# Substitutions in an antibody Fv against a DUF1259 protein

The surface covered by this antibody Fv lies on a DUF1259 domain-containing protein from Planococcaceae. It combines helices bearing nonpolar and charged side chains with neighbouring strands and loops.

Target sequence: MSEKERFAQTAQKVAALMKANFDLVAYECQIKKNRTFSILTNKASYICTLELAISFKQLADNGNACNKAEILLLPEEFPAFSFTLKEHAIPLPADSCQKLLANHRLISYYIETLEPPEHFAARLSAAFKTIEPLDNQSIWVY

Starting Fv: VH: QITLKESGPTLVKPTQTLTLTCTFSGFSLRNYRESISWIRQPPGKALEWLASIQNDIITFYNPSLKSRLTVTKDTSKNQVVLTMTNMDPVDTATYYCARRFRFYFDYWGQGTLVTVSS VL: DIQMTQSPSSLSTSVGDRVTITCRASQDIFFYLAWYQQKPGKAPKLLIYDADILESGVASRFSGSGSGTDFTFTISSLQPEDVATYFCQQAFEFPFTFGQGTKLEIK

Structure prediction before any mutation:
Amino acid sequence: MSEKERFAQTAQKVAALMKANFDLVAYECQIKKNRTFSILTNKASYICTLELAISFKQLADNGNACNKAEILLLPEEFPAFSFTLKEHAIPLPADSCQKLLANHRLISYYIETLEPPEHFAARLSAAFKTIEPLDNQSIWVY
Amino acid sequence: QITLKESGPTLVKPTQTLTLTCTFSGFSLRNYRESISWIRQPPGKALEWLASIQNDIITFYNPSLKSRLTVTKDTSKNQVVLTMTNMDPVDTATYYCARRFRFYFDYWGQGTLVTVSS
Amino acid sequence: DIQMTQSPSSLSTSVGDRVTITCRASQDIFFYLAWYQQKPGKAPKLLIYDADILESGVASRFSGSGSGTDFTFTISSLQPEDVATYFCQQAFEFPFTFGQGTKLEIK
């Protein structure tokens, strides 16, 4: 199996885990996924979009790659999301890098690891389930 | 009006299994922004979070107690049940169920004191 | 686990005095902090959430401030009904953890 074929198979597995499509840009797999909410206040409704961006590159023969994720969360979503990541059966690598930017309206969560992309995606997929509504139409009432 | 109430035995023997029921009204666990938690307070000590059920689907447990805890639900009866195995005298505490809406525990049951003694 | 450390452990003061209680988290919890009041034999009552936002129906003499690791709870003018134990709680990550409490008494 060629290096390109192995990379493409890995990208397909990651995309399946994330329930999303992927783009191959040079030697990088990129996945973007959006969550769209209606916010209802006393006078108006607004559309809010929260992006999930995942990528991996430099897939090695041992299956490891450089994985990155940038995840936008509502503040009340963060505790359950982060707990699921930390308690997952596939543990975060000890050398992982995590950064958080937070205010009362939005959490920006960044994760970078060196591990198989399938492990990274499985862990994220599990965490994402803690914040996905059962229905496709989420309304945030204020 | 939002209310929660704990019910179950007030005395258990060491090694027995504790089962407590939280009966609640005025909100629904089908709202993914809501959660019911079990929290205990040993006499004279800090509160300790035990477990939560969130959005009617997902259950989280304190890792230090996870092997002893089970939370189940009956959404039609507005009930959440805590089961805690292998009780020990150090587990003597007042047990609360509490609602978390968005961020923090805004409604609490009155609590029930559970004593673990021979 | 995130450890929450309160100071002081107990405090005795007079009606009308300004009361200050501090809470320190063992790591950055941003604004994920609440303050509770607990009277003997009663369940805790939420007073302050998001470090500085007053819960509906709570008296305006109560306030909170801080972010990151250091947080302060203030009663601007102590009233007789404020005799209780006060404690903080972080909501940044599970397991949610609580401070050991500050017992407030009137001289």
């Amino acid at each position: 199996m060629s290096e390109k074929e192995r990379f493409a198979q890995t990208a397909q597995k990651v995309a399946a885990l994330m329930k999303a499509n992927f783009d191959l840009v040079a030697y990088e797999c990129q996945i973007k996924k959006n969550r769209t909410f209606s916010i209802l206040t006393n006078k108006a409704s607004y559309i809010c979009t929260l992006e999930l961006a995942i990528s991996f590159k430099q897939l090695a023969d041992n299956g490891n790659a450089c994985n990155k994720a940038e995840i936008l969360l509502l503040p009340e979503e963060f505790p359950a999301f982060s707990f699921t990541l930390k308690e997952h059966a596939i543990p975060l690598p000890a050398d992982s890098c995590q950064k958080l930017l937070a205010n009362h309206r939005l959490i920006s969560y960044y994760i970078e690891t060196l591990e198989p992309p399938e492990h990274f995606a499985a862990r994220l997929s599990a965490a994402f389930k803690t914040i996905e509504p059962l229905d496709n139409q989420s309304i945030w009432v204020y | 009006q939002i209310t929660l109430k704990e019910s179950g035995p007030t005395l258990v023997k060491p090694t027995q299994t504790l089962t407590l029921t939280c009966t609640f009204s005025g909100f629904s666990l089908r709202n993914y922004r809501e959660s019911i938690s079990w929290i205990r307070q040993p006499p004279g000590k800090a509160l300790e979070w035990l477990a939560s059920i969130q959005n009617d689907i997902i259950t989280f447990y304190n890792p230090s107690l996870k092997s002893r805890l089970t939370v189940t639900k009956d959404t039609s009866k507005n009930q959440v049940v805590l089961t805690m195995t292998n009780m020990d005298p150090v587990d003597t505490a007042t047990y609360y169920c509490a609602r978390r809406f968005r961020f923090y525990f805004d409604y609490w049951g009155q609590g029930t004191l559970v004593t673990v003694s021979s | 686990d995130i450890q929450m450390t309160q100071s002081p452990s107990s405090l005795s003061t007079s009606v009308g005095d300004r009361v200050t209680i501090t809470c320190r988290a063992s790591q950055d919890i941003f604004f994920y902090l609440a303050w509770y009041q607990q009277k003997p034999g009663k369940a805790p009552k939420l007073l302050i959430y998001d470090a500085d936002i007053l819960e509906s129906g709570v008296a305006s003499r109560f306030s909170g401030s801080g972010s990151g690791t250091d947080f302060t709870f203030t009663i601007s003018s102590l009233q007789p009904e404020d005799v209780a134990t006060y404690f903080c709680q972080q909501a940044f990550e599970f397991p949610f953890t609580f401070g050991q409490g500050t017992k407030l008494e009137i001289k």

Residues are numbered sequentially along each chain, rather than by an antibody convention. Every structure, gain, loss and unchanged result described here was computed, not measured. Each design was built from and compared with the reference, the best design up to that point, beginning with the starting Fv.

## 1. Heavy-chain I57L

Heavy-chain I57L left predicted binding about the same. Neither isoleucine nor leucine at this CDR-H2 position made lasting contact with the target, so the change in branching probably had little to act on. The starting Fv remained the reference.

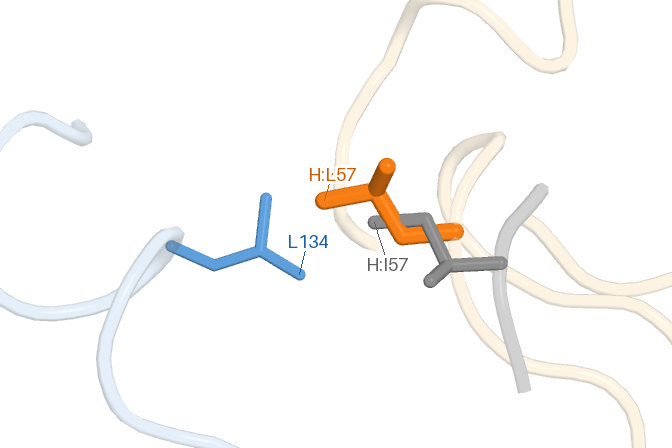
Heavy-chain I57L is shown with target Leu134, with the old side chain gray, the new one orange and the target blue. Throughout, dashed lines are the polar contacts of just the one model drawn; the text counts only contacts that most of the models share.

## 2. Heavy-chain N55R / light-chain F92L

With heavy-chain N55R / light-chain F92L, the modelled interaction became far stronger. In CDR-H2, Asn55 had only grazed target Thr130. The longer Arg55 hydrogen-bonded to the backbone of target Lys129 and Glu132 and lay against Glu132 and Leu134. In CDR-L3, Leu92 kept phenylalanine's contacts with target Phe78 and Leu100. Nearby, light-chain Tyr32 moved its hydrogen bond from the backbone of target Pro75 to that of Asn103, and light-chain Phe31 lost some packing.

Arginine's reach and hydrogen-bond donors suit exposed backbone and offer a plausible explanation, although neither substitution was tested alone. Both were carried forward.

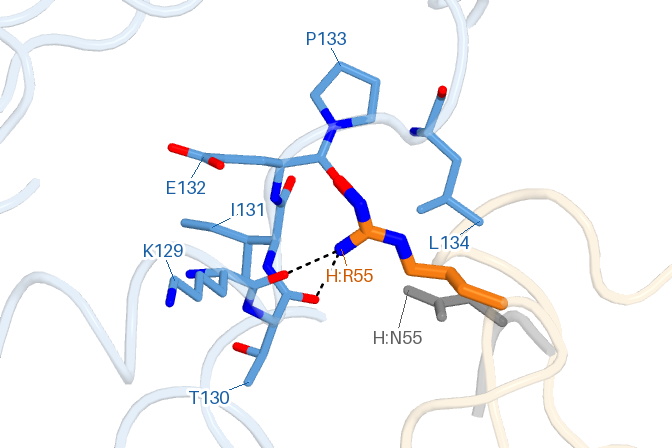
Heavy-chain N55R is shown beside the target segment from Lys129 to Leu134.

## 3. Heavy-chain R102F

Heavy-chain R102F gave a poorer predicted binder. Arg102 in CDR-H3 had rested against target Glu76, whereas phenylalanine only brushed Glu76 and Trp140. Heavy-chain Tyr32 also lost its hydrogen bond to target Glu77. A neutral ring probably suited this acidic patch less well than a positive side chain, and Arg102 was retained.

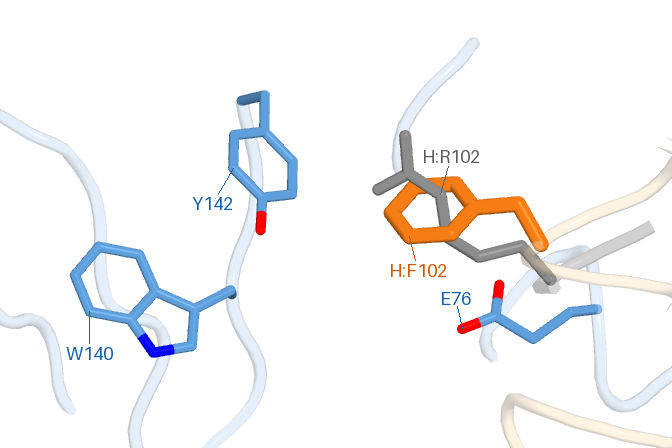
Heavy-chain R102F is shown with target Glu76, Trp140 and Tyr142.

## 4. Heavy-chain R33F/F60M

The heavy-chain R33F/F60M design ranked about level with the reference. In CDR-H1, Arg33 had contacted target Trp140 and hydrogen-bonded to the backbone of Val141. Phe33 gave up that bond but spread across target Leu74, Glu76, Ile139, Trp140 and Val141. In CDR-H2, Met60 preserved contact with target Ala80 and Phe83 but lost Thr130. Gains and losses may have cancelled, or both positions may have been tolerant. Neither substitution was kept.

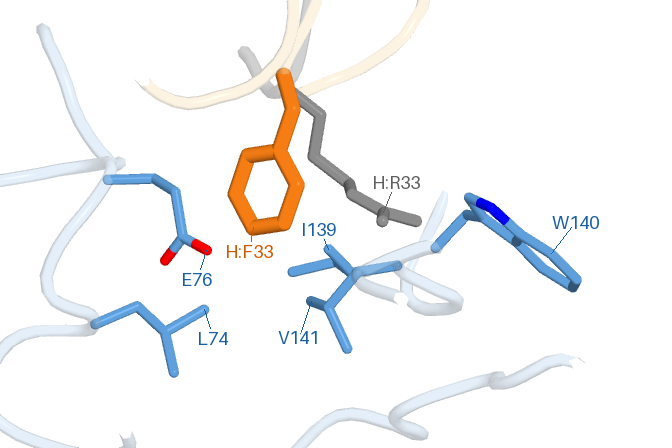
Heavy-chain R33F is shown with target Leu74, Glu76, Ile139, Trp140 and Val141.

## 5. Heavy-chain R33Y/R102F

Heavy-chain R33Y/R102F ranked far lower and was discarded. Tyr33 scarcely reached target Trp140 and lacked arginine's bond to Val141. Phe102 lay against target Glu76 and Tyr142 but offered no complementary charge, and heavy-chain Tyr32 again lost its bond to target Glu77. The drop exceeded that of R102F alone, suggesting an added cost from Tyr33 in this combination.

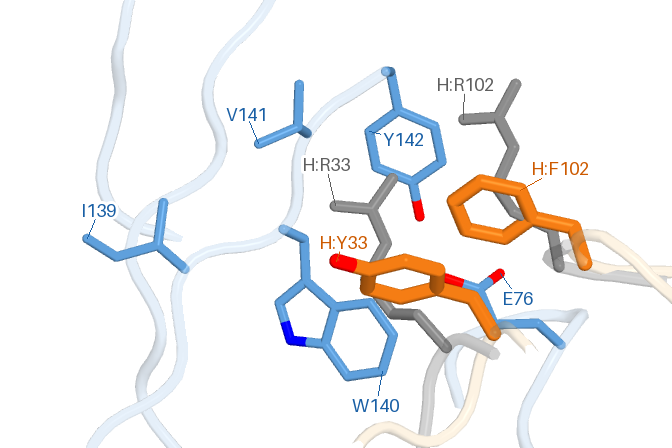
Heavy-chain R33Y/R102F is shown with target Glu76 and Ile139 through Tyr142.

## 6. Light-chain F31K/F94W

Light-chain F31K/F94W made the modelled interaction much weaker. Phe31 in CDR-L1 had covered target Asn103 and His104, while lysine found no stable partner. Phe94 in CDR-L3 had fitted against target Pro79, Ala80 and Phe83, with its backbone hydrogen-bonded to Lys86. Of these, the bulkier tryptophan retained only Pro79 and Phe83. Heavy-chain packing against target Trp140 was also lost. Removing one ring, enlarging the other, or both could have spoiled the fit, and both phenylalanines stayed.

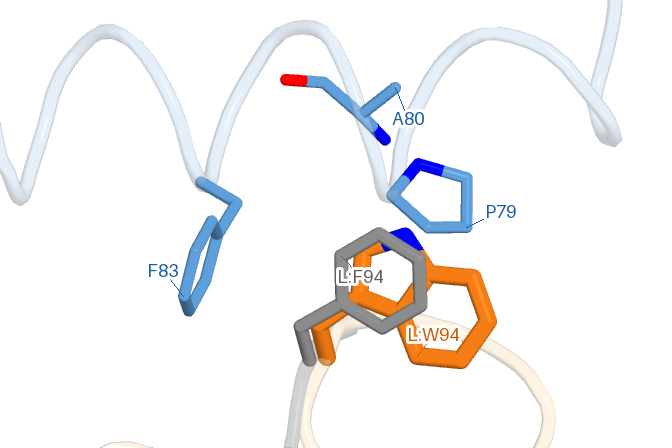
Light-chain F94W is shown with target Pro79, Ala80 and Phe83.

## 7. Heavy-chain R55E / light-chain L92N

Heavy-chain R55E / light-chain L92N produced a far poorer predicted binder and was not kept. The Fv could not be placed reliably on the target, so any explanation rests on the old contacts. Glutamate cannot donate the hydrogen bonds that Arg55 had made to the target backbone, and might be repelled by target Glu132. Asparagine would set a polar amide against target Phe78 and Leu100. These possible effects could not be separated.

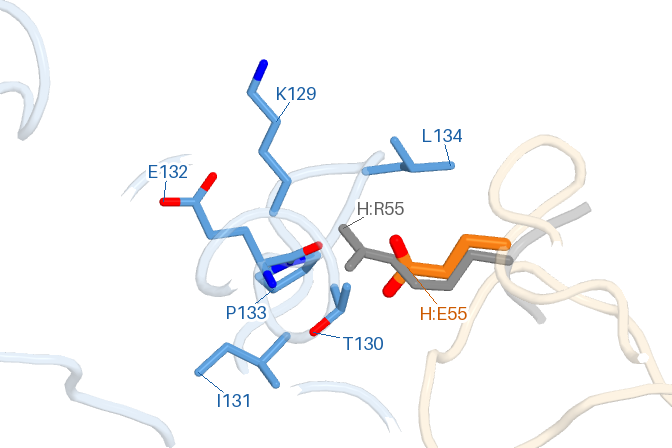
Heavy-chain R55E is shown with target Lys129 through Leu134.

## 8. Heavy-chain Y32N/R100T

The modelled interaction weakened with heavy-chain Y32N/R100T. Tyr32 in CDR-H1 had touched target Trp140 and Glu77 and hydrogen-bonded to the latter, but the shorter asparagine kept only Trp140. In CDR-H3, Thr100 lost arginine's marginal contact with target Glu76. Both substitutions withdrew from the acidic patch, so either might have contributed. The reference was unchanged.

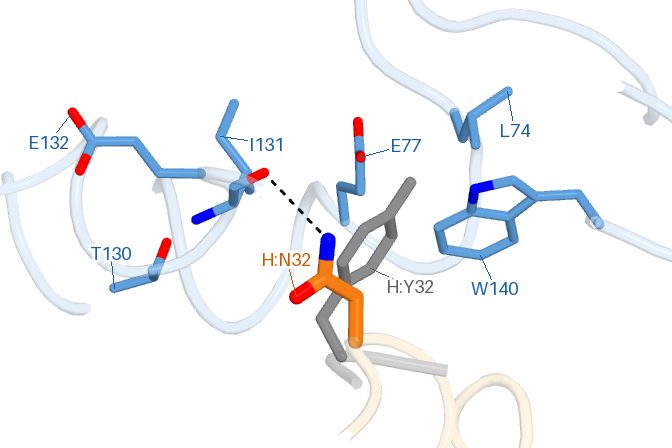
Heavy-chain Y32N is shown with target residues including Leu74, Glu77 and Trp140.

## 9. Light-chain D50Y

Light-chain D50Y had no clear effect on predicted binding. Asp50 in CDR-L2 had skimmed target His104, whereas tyrosine settled against it and hydrogen-bonded to its backbone. However, the bonds from heavy-chain Tyr32 to target Glu77 and from heavy-chain Arg33 to target Val141 disappeared. The added contact brought no net advantage, and Asp50 stayed.

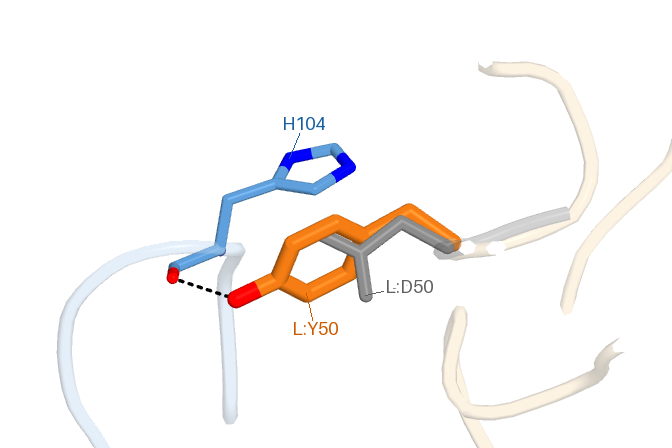
Light-chain D50Y is shown beside target His104.

## 10. Light-chain D50Q

With light-chain D50Q, the ranking stayed about the same. Like tyrosine, glutamine met target His104 more fully than aspartate and bonded to its backbone, this time without losses elsewhere. This suggested that extra contact from position 50 was itself worth little. The substitution was not adopted.

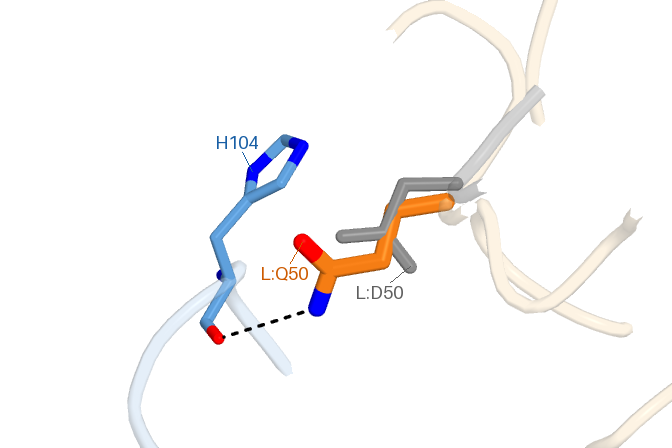
Light-chain D50Q is shown beside target His104.

## 11. Heavy-chain Y61A/R102S

Heavy-chain Y61A/R102S ranked lower and was set aside. Position 61 in CDR-H2 made only glancing contact with target Phe83 as either residue. Ser102 largely lost arginine's contact with target Glu76, and the bond between heavy-chain Tyr32 and target Glu77 vanished. The pattern resembled that of R102F, although a cost from Y61A could not be excluded.

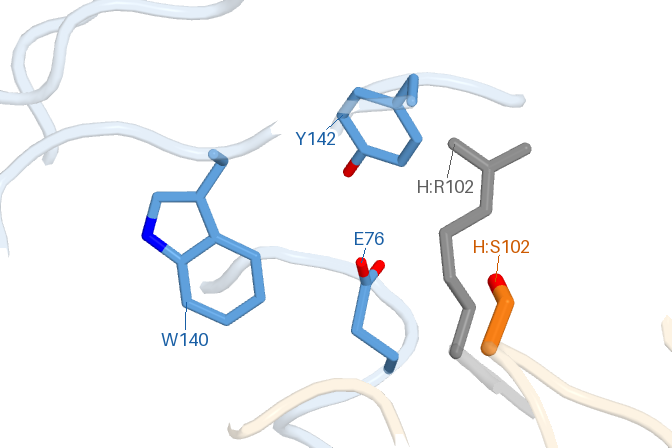
Heavy-chain R102S is shown with target Glu76, Trp140 and Tyr142.

## 12. Heavy-chain R102N

Heavy-chain R102N weakened the modelled interaction. Asparagine hardly reached target Glu76. In addition, heavy-chain Tyr32 left target Trp140, and heavy-chain Arg33 gained contact with target Ile139 but lost its bond to Val141. Polarity alone apparently could not replace the length and charge of Arg102, which was retained.

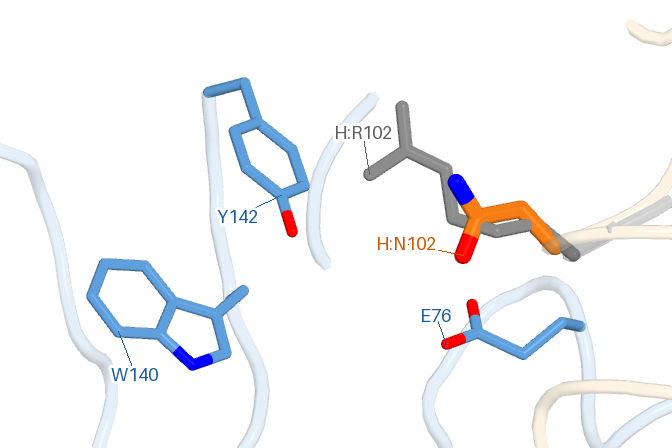
Heavy-chain R102N is shown with target Glu76, Trp140 and Tyr142.

## 13. Heavy-chain R33G

Heavy-chain R33G gave a comparable predicted binder. Glycine abandoned both the packing against target Trp140 and the hydrogen bond to Val141, implying that these contacts contributed little overall. A contact can be visible in a structure without being needed. The reference kept Arg33.

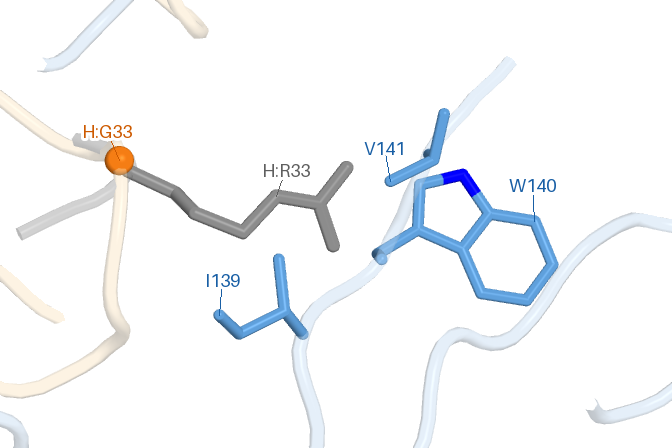
Heavy-chain R33G is shown with target Ile139, Trp140 and Val141.

## 14. Heavy-chain R102Y

The heavy-chain R102Y design ranked lower and was dropped. Tyrosine maintained contact with target Glu76 and added a hydrogen bond to the backbone of His104, while heavy-chain Tyr32 lost contact with target Trp140. Touching Glu76 was thus not sufficient. Every replacement for Arg102 had removed a positive charge, which was the simplest shared explanation for the declines.

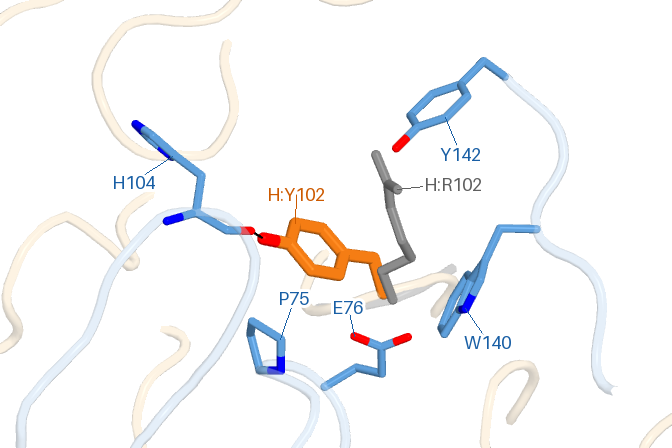
Heavy-chain R102Y is shown with target Pro75, Glu76, His104, Trp140 and Tyr142.

## 15. Heavy-chain F103L

Heavy-chain F103L yielded a better predicted binder. Leu103 in CDR-H3 preserved phenylalanine's contacts with target Pro75 and Glu76 and also reached Pro79. Heavy-chain Tyr32 gained contact with target Glu76 as well. A compact, branched side chain may have followed this helical surface more closely than a flat ring. This design became the reference.

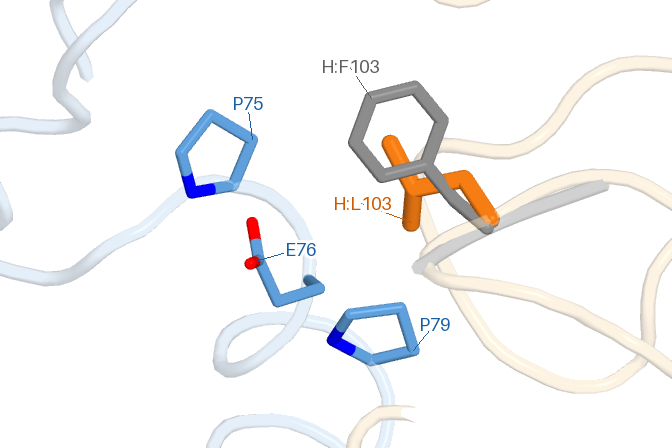
Heavy-chain F103L is shown with target Pro75, Glu76 and Pro79.

## 16. Light-chain Y32F

Light-chain Y32F left the modelled interaction essentially unchanged. The CDR-L1 ring still rested on target Pro75, Ala102 and Ile107, but the hydrogen bond to the backbone of Asn103 was gone. Heavy-chain Gln54 also lost its bond to target Thr130. The tyrosine hydroxyl appeared dispensable, but removing it offered no gain, so Tyr32 stayed.

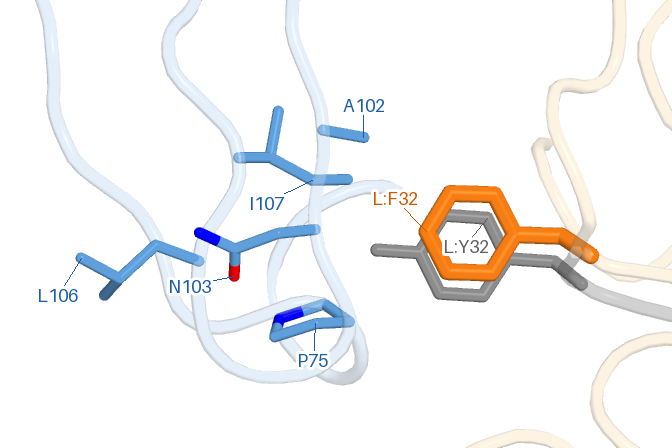
Light-chain Y32F is shown with target Pro75, Ala102, Asn103, Leu106 and Ile107.

## The final design and what the predictions favor

Design 15 was the best overall and ranked far higher than the starting Fv. It carried heavy-chain N55R/F103L and light-chain F92L, and its interface was predicted with confidence.

Final Fv: VH: QITLKESGPTLVKPTQTLTLTCTFSGFSLRNYRESISWIRQPPGKALEWLASIQRDIITFYNPSLKSRLTVTKDTSKNQVVLTMTNMDPVDTATYYCARRFRLYFDYWGQGTLVTVSS VL: DIQMTQSPSSLSTSVGDRVTITCRASQDIFFYLAWYQQKPGKAPKLLIYDADILESGVASRFSGSGSGTDFTFTISSLQPEDVATYFCQQALEFPFTFGQGTKLEIK

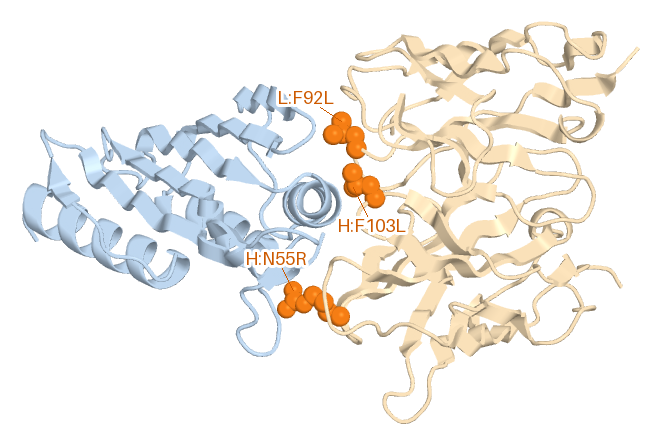
The whole final complex is shown with the target pale blue, the binder pale orange, and heavy-chain N55R/F103L and light-chain F92L as orange spheres.

The predictions favor long, positive side chains beside the target's acidic residues. The evidence was clearest for heavy-chain Arg102, which formed a salt bridge with target Glu76 in the final model. Heavy-chain Arg55, bonded to the backbone around target Glu132, was favored together with light-chain Leu92 against target Phe78 and Leu100.

On the helical face around target Pro79, the predictions favor closely fitting nonpolar groups, with leucine preferred to phenylalanine at heavy-chain 103. Paired substitutions gave less direct support for keeping light-chain Phe31 and Phe94 and heavy-chain Tyr32 and Arg100. Heavy-chain 33 and 57, light-chain 50 and the hydroxyl of light-chain Tyr32 each accepted some change without benefit.

The changes to avoid, on these predictions, are a neutral residue at heavy-chain 102, an acid at heavy-chain 55 combined with a polar residue at light-chain 92, shortening heavy-chain 32 and 100 together, and lysine at light-chain 31 combined with tryptophan at 94.